# Shaping a nanobody against a DUF1801 protein

The surface our nanobody covers is built from helices, with aromatic and aliphatic side chains lying among polar and charged ones. It belongs to a DUF1801 domain-containing protein from Aquimarina.

Here is the target, possibly one domain of that protein: MNPVETYIFEQSENKQQILTFFHDLFVNQYGLTANIKWKIPTYYGKTWVTYLNPDKKKDGIHVCFVRGNELSEKHSILKAEGRKMVKSMYVDSLDKIPYEQFIDCIKEAITLDKTVKYKAPNSKK

And here is the starting nanobody: QVQLVESGGGLVQAGGSLRLSCAASGFTTTPLIMAWYRQAPGKEREWVAAIYVVLGLTKYADSVKGRFTISRDNAKNTVYLQMNSLKPEDTAVYYCYVLGSDHYWGQGTQVTVSA

In silico complex, binder last:
Amino acid sequence: MNPVETYIFEQSENKQQILTFFHDLFVNQYGLTANIKWKIPTYYGKTWVTYLNPDKKKDGIHVCFVRGNELSEKHSILKAEGRKMVKSMYVDSLDKIPYEQFIDCIKEAITLDKTVKYKAPNSKK
Amino acid sequence: QVQLVESGGGLVQAGGSLRLSCAASGFTTTPLIMAWYRQAPGKEREWVAAIYVVLGLTKYADSVKGRFTISRDNAKNTVYLQMNSLKPEDTAVYYCYVLGSDHYWGQGTQVTVSA
Repeated sequence: MNPVETYIFEQSENKQQILTFFHDLFVNQYGLTANIKWKIPTYYGKTWVTYLNPDKKKDGIHVCFVRGNELSEKHSILKAEGRKMVKSMYVDSLDKIPYEQFIDCIKEAITLDKTVKYKAPNSKK
Repeated sequence: QVQLVESGGGLVQAGGSLRLSCAASGFTTTPLIMAWYRQAPGKEREWVAAIYVVLGLTKYADSVKGRFTISRDNAKNTVYLQMNSLKPEDTAVYYCYVLGSDHYWGQGTQVTVSA
């Protein structure tokens, strides 16, 4: 069993369903490479695109975009919550996911990864 | 090219049944979701039922639980909606929806339930 599958198996049943869904979307539909880093599932194109962060108290998952600050502002489902780069969407049920809006977000994030070089904001001002 | 073709709509009396079909073609990967939505005149499109294909889960809107059954033919890339105990409020255009690397909608099939 690979490390991401082991990680998912250790979560609550509800979290397992949400994690499995997004893992399949990222890997099998978009061909992103999955890894476990910082004790969470991380997903890569040329660079780090997205990660799945289970909430420590609530029975849901934060779906996070590393370069959220570089995505179009029109993606109202993504929240910065005081963070400089990352934007995320909180999900606690498969039937509540705004799929059409999320597909727009992930497609833009993958395009950003392919076409715009990543610059770490903390290292330069 | 991805195509979704719905069939099986029609006129039926309250208490009756209909079976909708959606034939999906042109997909290069296994879809993540195959679902049905509906839109009544003057209302927003609403979710009815879904299959989360890889998870093997089905889910239903509260308004149709116990009356509608969604299923998939593994061999044909076809999703079905069995609609039993139909009510006038089920009258709508029913749309097939498929999610993979993109989202796709069918053209819709009319279901009309008379009192």

Residues are numbered sequentially along each chain, not by an antibody scheme. Every verdict on binding rests on assessing a predicted interface, so structures and outcomes alike are computed, not measured. Each round starts from the best design so far.

## Round 1: glycine 100 to alanine, serine 101 to alanine

We begin in the binder's CDR3 loop. Gly100 grazes the target's Leu25, Gln29 and Ile103, while Ser101 rests against target Gln29 and Tyr30, making backbone hydrogen bonds to them.

With alanine at both positions, the design comes out ahead in the prediction, and we keep it. The hydrogen bonds persist, though Ala101 packs only against Tyr30. No new contact explains the gain; perhaps replacing glycine steadies the loop.

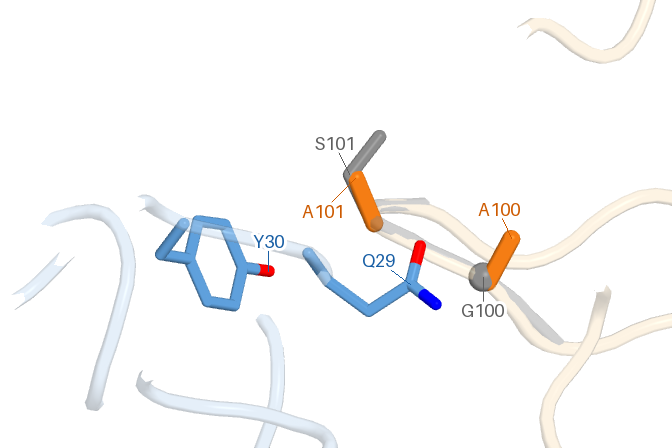
Glycine 100 and serine 101 to alanine, with old side chains in gray, new ones in orange, and target Gln29 and Tyr30 in blue. Only one of the repeated predictions is pictured each time, with dashes for its possible hydrogen bonds; the text goes by what most predictions agree on, which may be fewer bonds.

## Round 2: threonine 30 to isoleucine

In CDR1, Thr30 hydrogen-bonds to the target's Gln29 through its backbone. Isoleucine leaves computed binding about level and is not kept. The bond survives, presumably because it doesn't need the side chain.

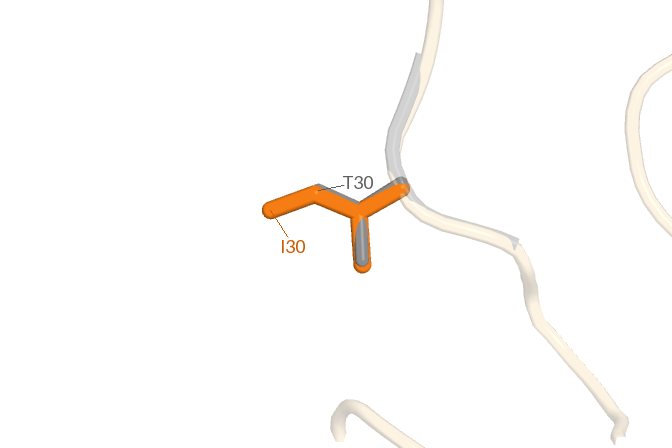
Threonine 30 to isoleucine, with no target residue near enough to draw.

## Round 3: histidine 103 to tyrosine

Back in CDR3, His103 leans on the target's Glu100. Tyrosine here is predicted to improve binding, so we carry it forward.

The new ring also reaches target Ile103, and covering that nonpolar side chain may account for the gain. Elsewhere, binder Tyr52 gains a hydrogen bond to target Tyr99, while binder Leu55 and Tyr97 meet target Leu94 and Glu100, respectively.

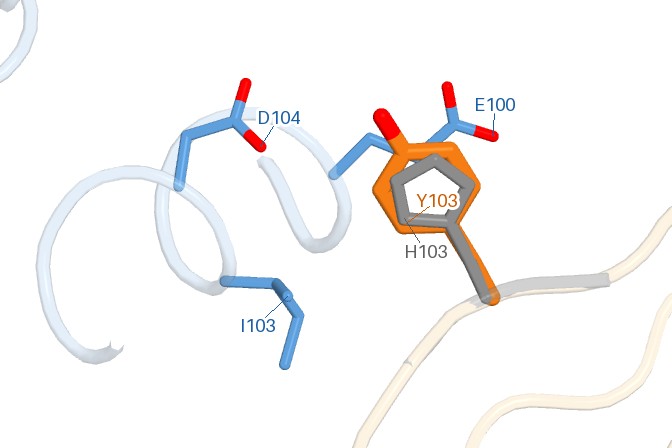
Histidine 103 to tyrosine, beside target Glu100, Ile103 and Asp104.

## Round 4: leucine 99 to phenylalanine, tyrosine 103 to tryptophan

Now both side chains grow. The binder's Leu99 sits against target Phe21, Tyr99 and Ile103, and its Tyr103 against target Glu100 and Ile103.

Computed binding goes down sharply, and we discard the pair. Phe99 adds target Leu25 and Trp103 keeps the old partners, but binder Tyr52, Leu55 and Ala101 lose contacts. The added bulk may be levering other parts of the interface apart.

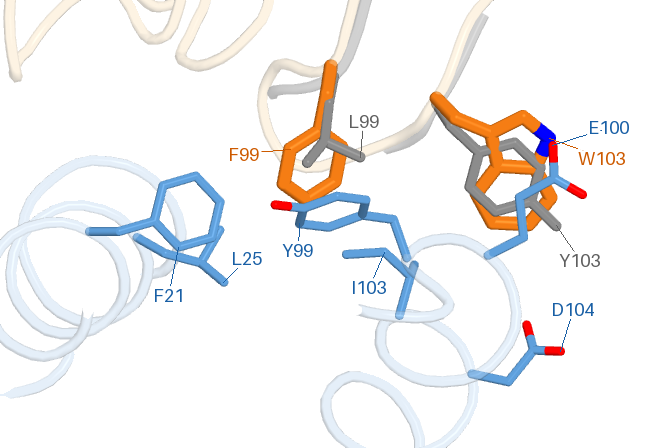
Leucine 99 to phenylalanine and tyrosine 103 to tryptophan, among target Phe21, Leu25, Tyr99, Glu100 and Ile103.

## Round 5: leucine 32 to isoleucine

Leu32, in CDR1, nestles among the target's Phe21, Asp24, Leu25 and Gln29. Its isomer is predicted to be harmless but no better, so leucine stays. Ile32 gives up only Asp24, which suggests that a similar hydrophobic side chain can do this job.

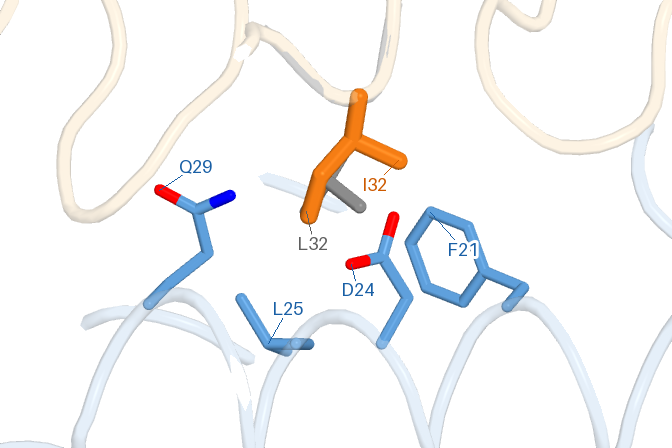
Leucine 32 to isoleucine, with target Phe21, Asp24, Leu25 and Gln29.

## Round 6: leucine 32 to tyrosine, alanine 101 to tryptophan

Next, aromatic rings replace that same Leu32 and also Ala101, which lies against the target's Tyr30. Both old residues touch target Gln29.

This design comes out far behind in the prediction and is dropped. It cannot be placed reliably on the target, so we have no contacts to read. Crowding is plausible, from either ring or both.

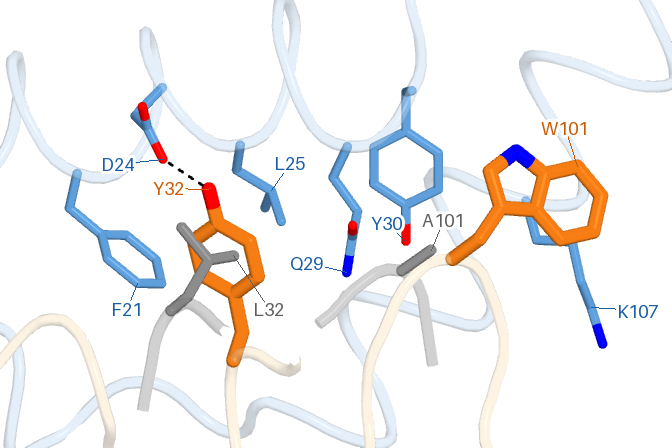
Leucine 32 to tyrosine and alanine 101 to tryptophan, with target residues including Phe21, Leu25, Gln29 and Tyr30.

## Round 7: leucine 57 to isoleucine, alanine 101 to glycine

Leu57, in CDR2, rests on the target's Gln17, while Ala101 meets target Tyr30. Together these mutations are predicted to impair binding, and neither is kept.

Ile57 only skims Gln17. Gly101 holds its backbone hydrogen bonds but stops packing against Tyr30, and binder Lys59 loses its salt bridge to target Asp95. Glycine may loosen CDR3, though we can't separate the two effects.

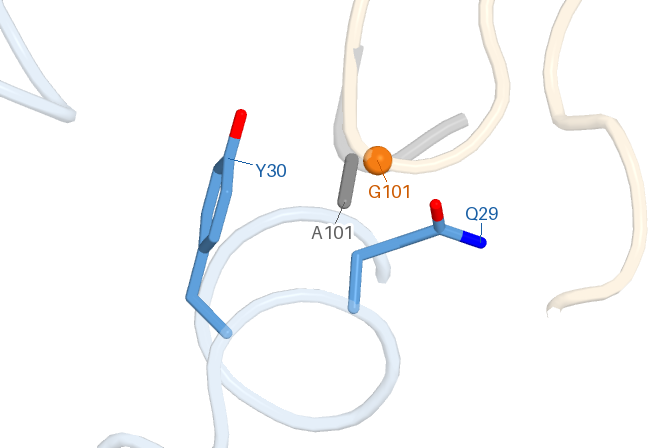
Alanine 101 to glycine, next to target Gln29 and Tyr30.

## Round 8: threonine 29 to valine, alanine 101 to serine

Thr29, in CDR1, hydrogen-bonds to the target's Gln29, and Ala101, beside target Tyr30, returns to serine. The prediction is roughly a tie, so the best design so far stands.

Val29 trades the hydrogen bond for packing against target Asn28, and Ser101 packs against Gln29 again. This hints that Ala100 mattered more in the first round, although the valine clouds the comparison.

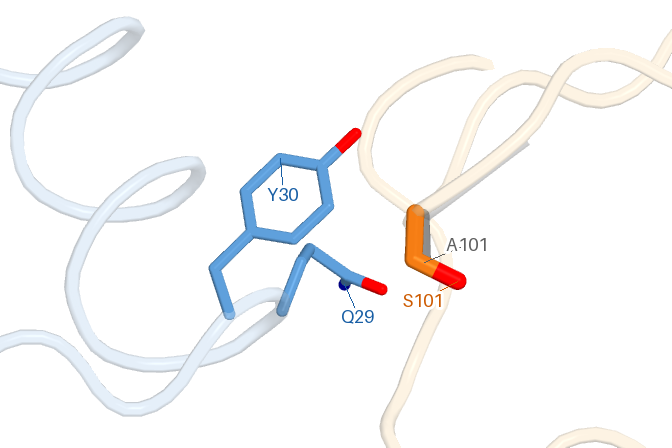
Alanine 101 to serine, facing target Gln29 and Tyr30.

## Round 9: threonine 30 to lysine, tyrosine 103 to isoleucine

The binder's Thr30 offers its backbone to target Gln29, and its Tyr103 covers target Glu100 and Ile103. Computed binding hardly moves, and we take neither mutation.

Lys30 preserves the backbone bond. The new isoleucine keeps tyrosine's partners and adds target Tyr99, while some CDR2 contacts slip away. Position 103 seems to need nonpolar surface more than a ring.

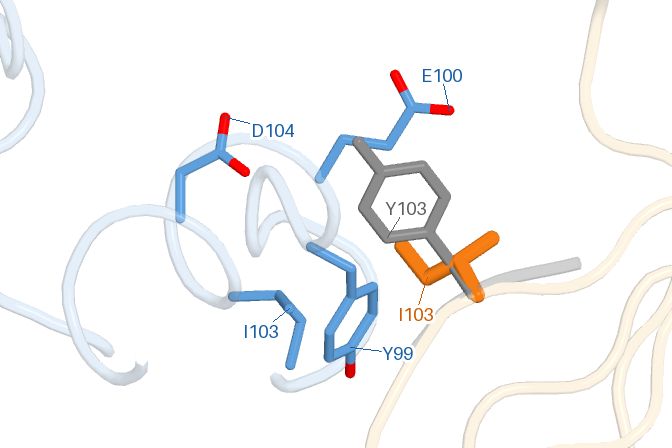
Tyrosine 103 to isoleucine, near target Tyr99, Glu100, Ile103 and Asp104.

## Round 10: isoleucine 33 to valine, leucine 99 to valine

Here both side chains shrink. Ile33 in CDR1 and Leu99 in CDR3 each touch the target's Phe21 and Tyr99, and Leu99 also reaches target Ile103.

Computed binding goes up, and this becomes the best design so far. Val33 retains its partners, while Val99 keeps only Tyr99. Meanwhile, binder Tyr97 gains packing against target Tyr99 and a hydrogen bond to target Glu100. Smaller side chains may let the surrounding surfaces settle together.

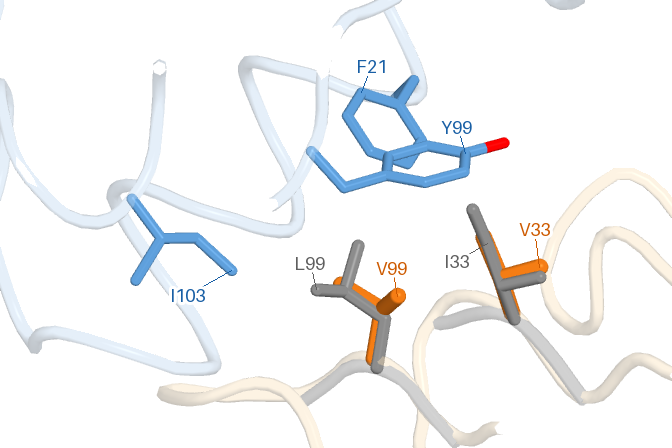
Isoleucine 33 and leucine 99 to valine, against target Phe21, Tyr99 and Ile103.

## Round 11: tyrosine 97 to proline

Tyr97, at the base of CDR3, now engages the target's Tyr99 and Glu100. Proline is predicted to be very harmful, so tyrosine remains.

Pro97 makes no lasting contact, and binder Tyr52 loses its hydrogen bond to target Tyr99. Besides removing the ring, proline lacks a backbone amide hydrogen and may distort the strand leading into the loop.

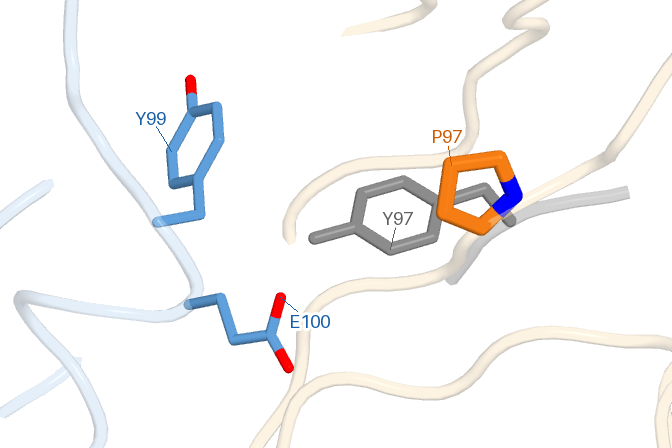
Tyrosine 97 to proline, opposite target Tyr99 and Glu100.

## Round 12: tyrosine 52 to asparagine, leucine 57 to isoleucine

In CDR2, Tyr52 lies against the target's Leu94 and hydrogen-bonds to its Tyr99, while Leu57 touches target Gln17. The pair comes out about even in the prediction and is set aside.

Asn52 merely brushes target Phe21 and Leu94, and Ile57 holds Gln17. Binder Tyr103 gains a hydrogen bond to target Asp104, which may offset the losses.

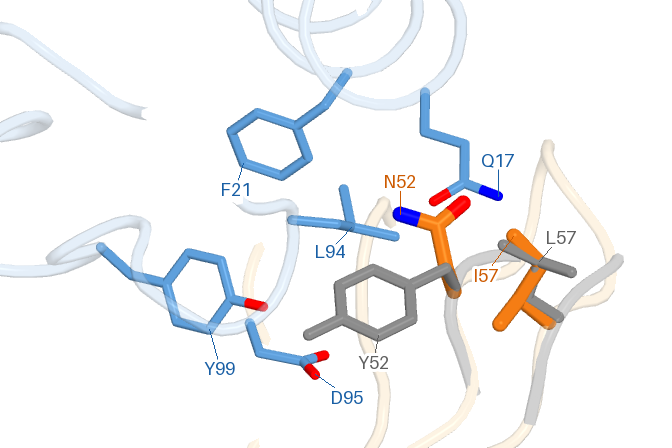
Tyrosine 52 to asparagine and leucine 57 to isoleucine, with target Gln17, Phe21, Leu94, Asp95 and Tyr99.

## Round 13: threonine 29 to arginine, tyrosine 52 to glycine

Thr29 bonds to the target's Gln29, and Tyr52 spans target Leu94 and Tyr99. With arginine and glycine in their places, computed binding goes down steeply, and we reject both.

Arg29 bonds to the backbone of target Asn28, Gly52 has no stable contact, and binder Leu55 lets go of Leu94. Since asparagine was tolerated at 52, glycine's flexibility or missing side chain may be the trouble, but arginine could contribute.

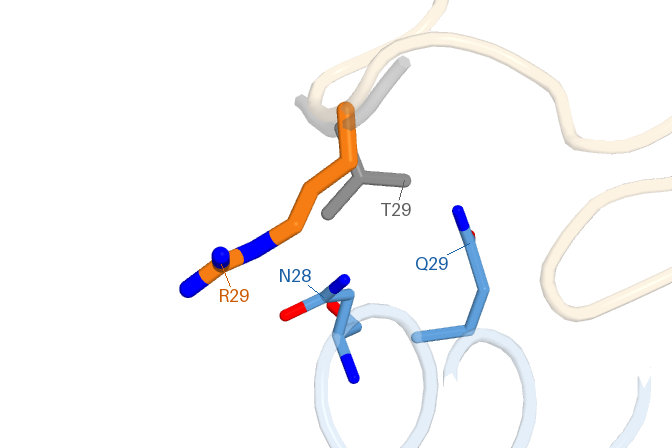
Threonine 29 to arginine, alongside target Asn28 and Gln29.

## Round 14: leucine 55 to proline, tyrosine 97 to leucine

Leu55, in CDR2, covers the target's Gln17, Thr20 and Leu94, and Tyr97 meets target Tyr99 and Glu100. These mutations are predicted to be harmless, with no gain to carry forward.

Pro55 keeps Gln17 and Thr20, and Leu97 keeps Tyr99. Binder Tyr52 and Lys59 find hydrogen bonds to the target's Asp95 backbone and Ser93, respectively. So the earlier penalty at 97 probably reflects more than losing Glu100.

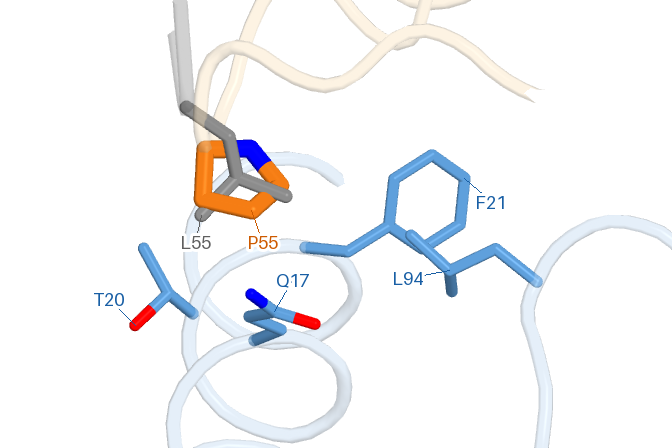
Leucine 55 to proline, by target Gln17, Thr20, Phe21 and Leu94.

## Round 15: aspartate 102 to asparagine

Asp102, in CDR3, forms a salt bridge with the target's Lys107. Removing the charge leaves computed binding much the same, and aspartate stays. Asn102 hydrogen-bonds to that lysine, so a neutral polar partner appears sufficient.

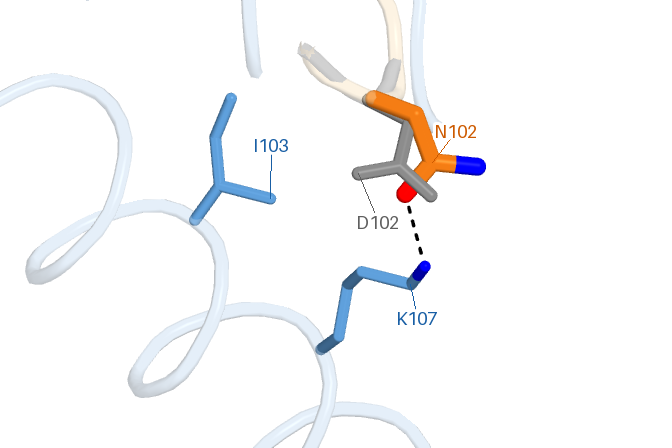
Aspartate 102 to asparagine, with target Ile103 and Lys107.

## Round 16: lysine 59 to arginine, alanine 101 to lysine

Lys59, in CDR2, makes a salt bridge with the target's Asp95, and Ala101 sits against target Tyr30. The design comes out neither ahead nor behind in the prediction, and we leave it.

Arg59 maintains the bridge, and Lys101 reproduces alanine's packing and backbone bonds. Its flexible chain can presumably turn toward solvent.

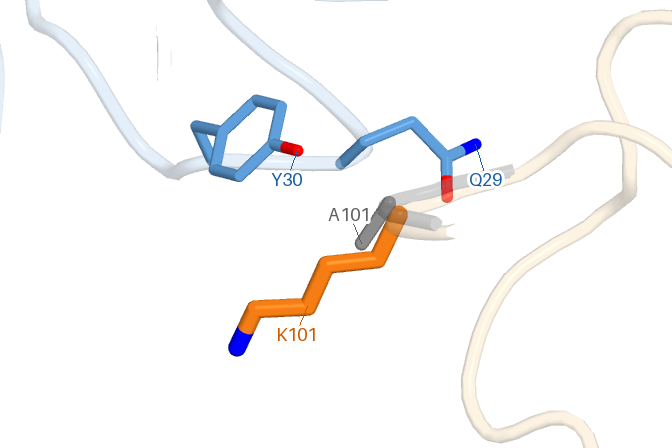
Alanine 101 to lysine, beside target Gln29 and Tyr30.

## Round 17: threonine 29 to leucine, alanine 100 to isoleucine

Thr29 hydrogen-bonds to the target's Gln29, while Ala100 lightly touches target Leu25, Gln29 and Ile103. This pair is predicted to impair binding severely and is not retained.

Leu29 packs against Gln29 without the bond, Ile100 only grazes it, and binder Tyr97 and Lys59 lose interactions. Because valine at 29 gave up the same bond harmlessly, bulk at 100 is the likelier culprit, though it isn't tested alone.

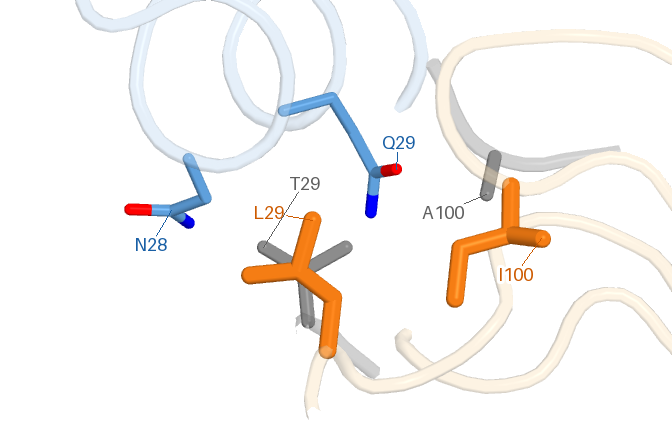
Threonine 29 to leucine and alanine 100 to isoleucine, near target Asn28 and Gln29.

## Round 18: leucine 57 to tyrosine, valine 99 to alanine

The binder's Leu57 contacts target Gln17, and its Val99 contacts target Tyr99. The mutant falls well behind in the prediction, a large loss, so both old residues stay.

Tyr57 shifts to target Leu94. Ala99 still touches Tyr99, but binder Val33 loses both that residue and target Phe21. Alanine may be too small to support this cluster, or the new ring may tilt the binder.

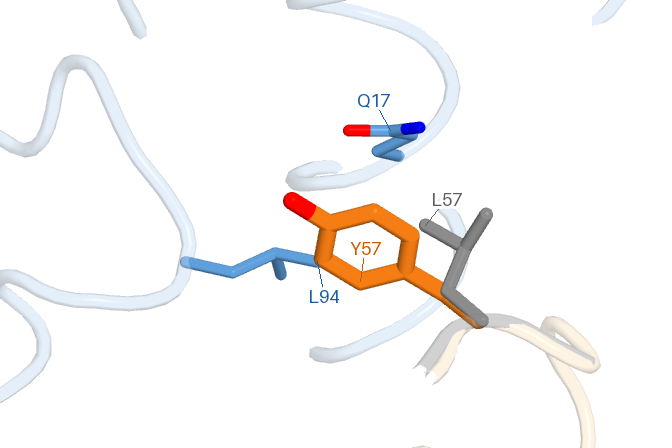
Leucine 57 to tyrosine, with target Gln17 and Leu94.

## What this target wants

The best design overall comes from round 10, and it is far ahead of the start in the prediction, with a confidently modelled interface. It carries isoleucine 33 to valine, leucine 99 to valine, glycine 100 to alanine, serine 101 to alanine and histidine 103 to tyrosine.

Here is its sequence: QVQLVESGGGLVQAGGSLRLSCAASGFTTTPLVMAWYRQAPGKEREWVAAIYVVLGLTKYADSVKGRFTISRDNAKNTVYLQMNSLKPEDTAVYYCYVVAADYYWGQGTQVTVSA

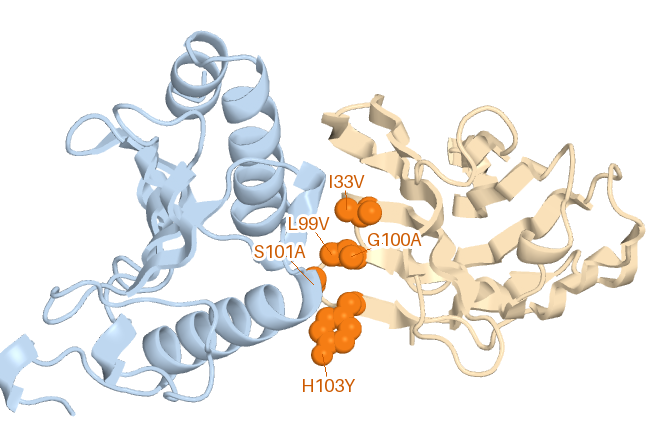
The final complex, with the target pale blue, the binder pale orange and side chains that differ from the start as orange spheres.

The predictions favor modest hydrophobic side chains over the target's Phe21, Leu25 and Tyr99: leucine or isoleucine at binder position 32, and valines at 33 and 99. They favor alanine at binder position 100, and tyrosine or a sizeable aliphatic residue at 97 and 103, facing target Tyr99, Glu100 and Ile103.

Around this patch, the favored models keep backbone hydrogen bonds from binder positions 30 and 101 to the target's Gln29 region, a positive charge at 59 for target Asp95, and a polar partner at 102 for target Lys107.

They argue against proline at binder position 97. Less certainly, because these mutations came in pairs, they disfavor aromatics at 32, 57 and 99, tryptophan at 101 and 103, bulk at 100, alanine at 99, and glycine at 52 or 101.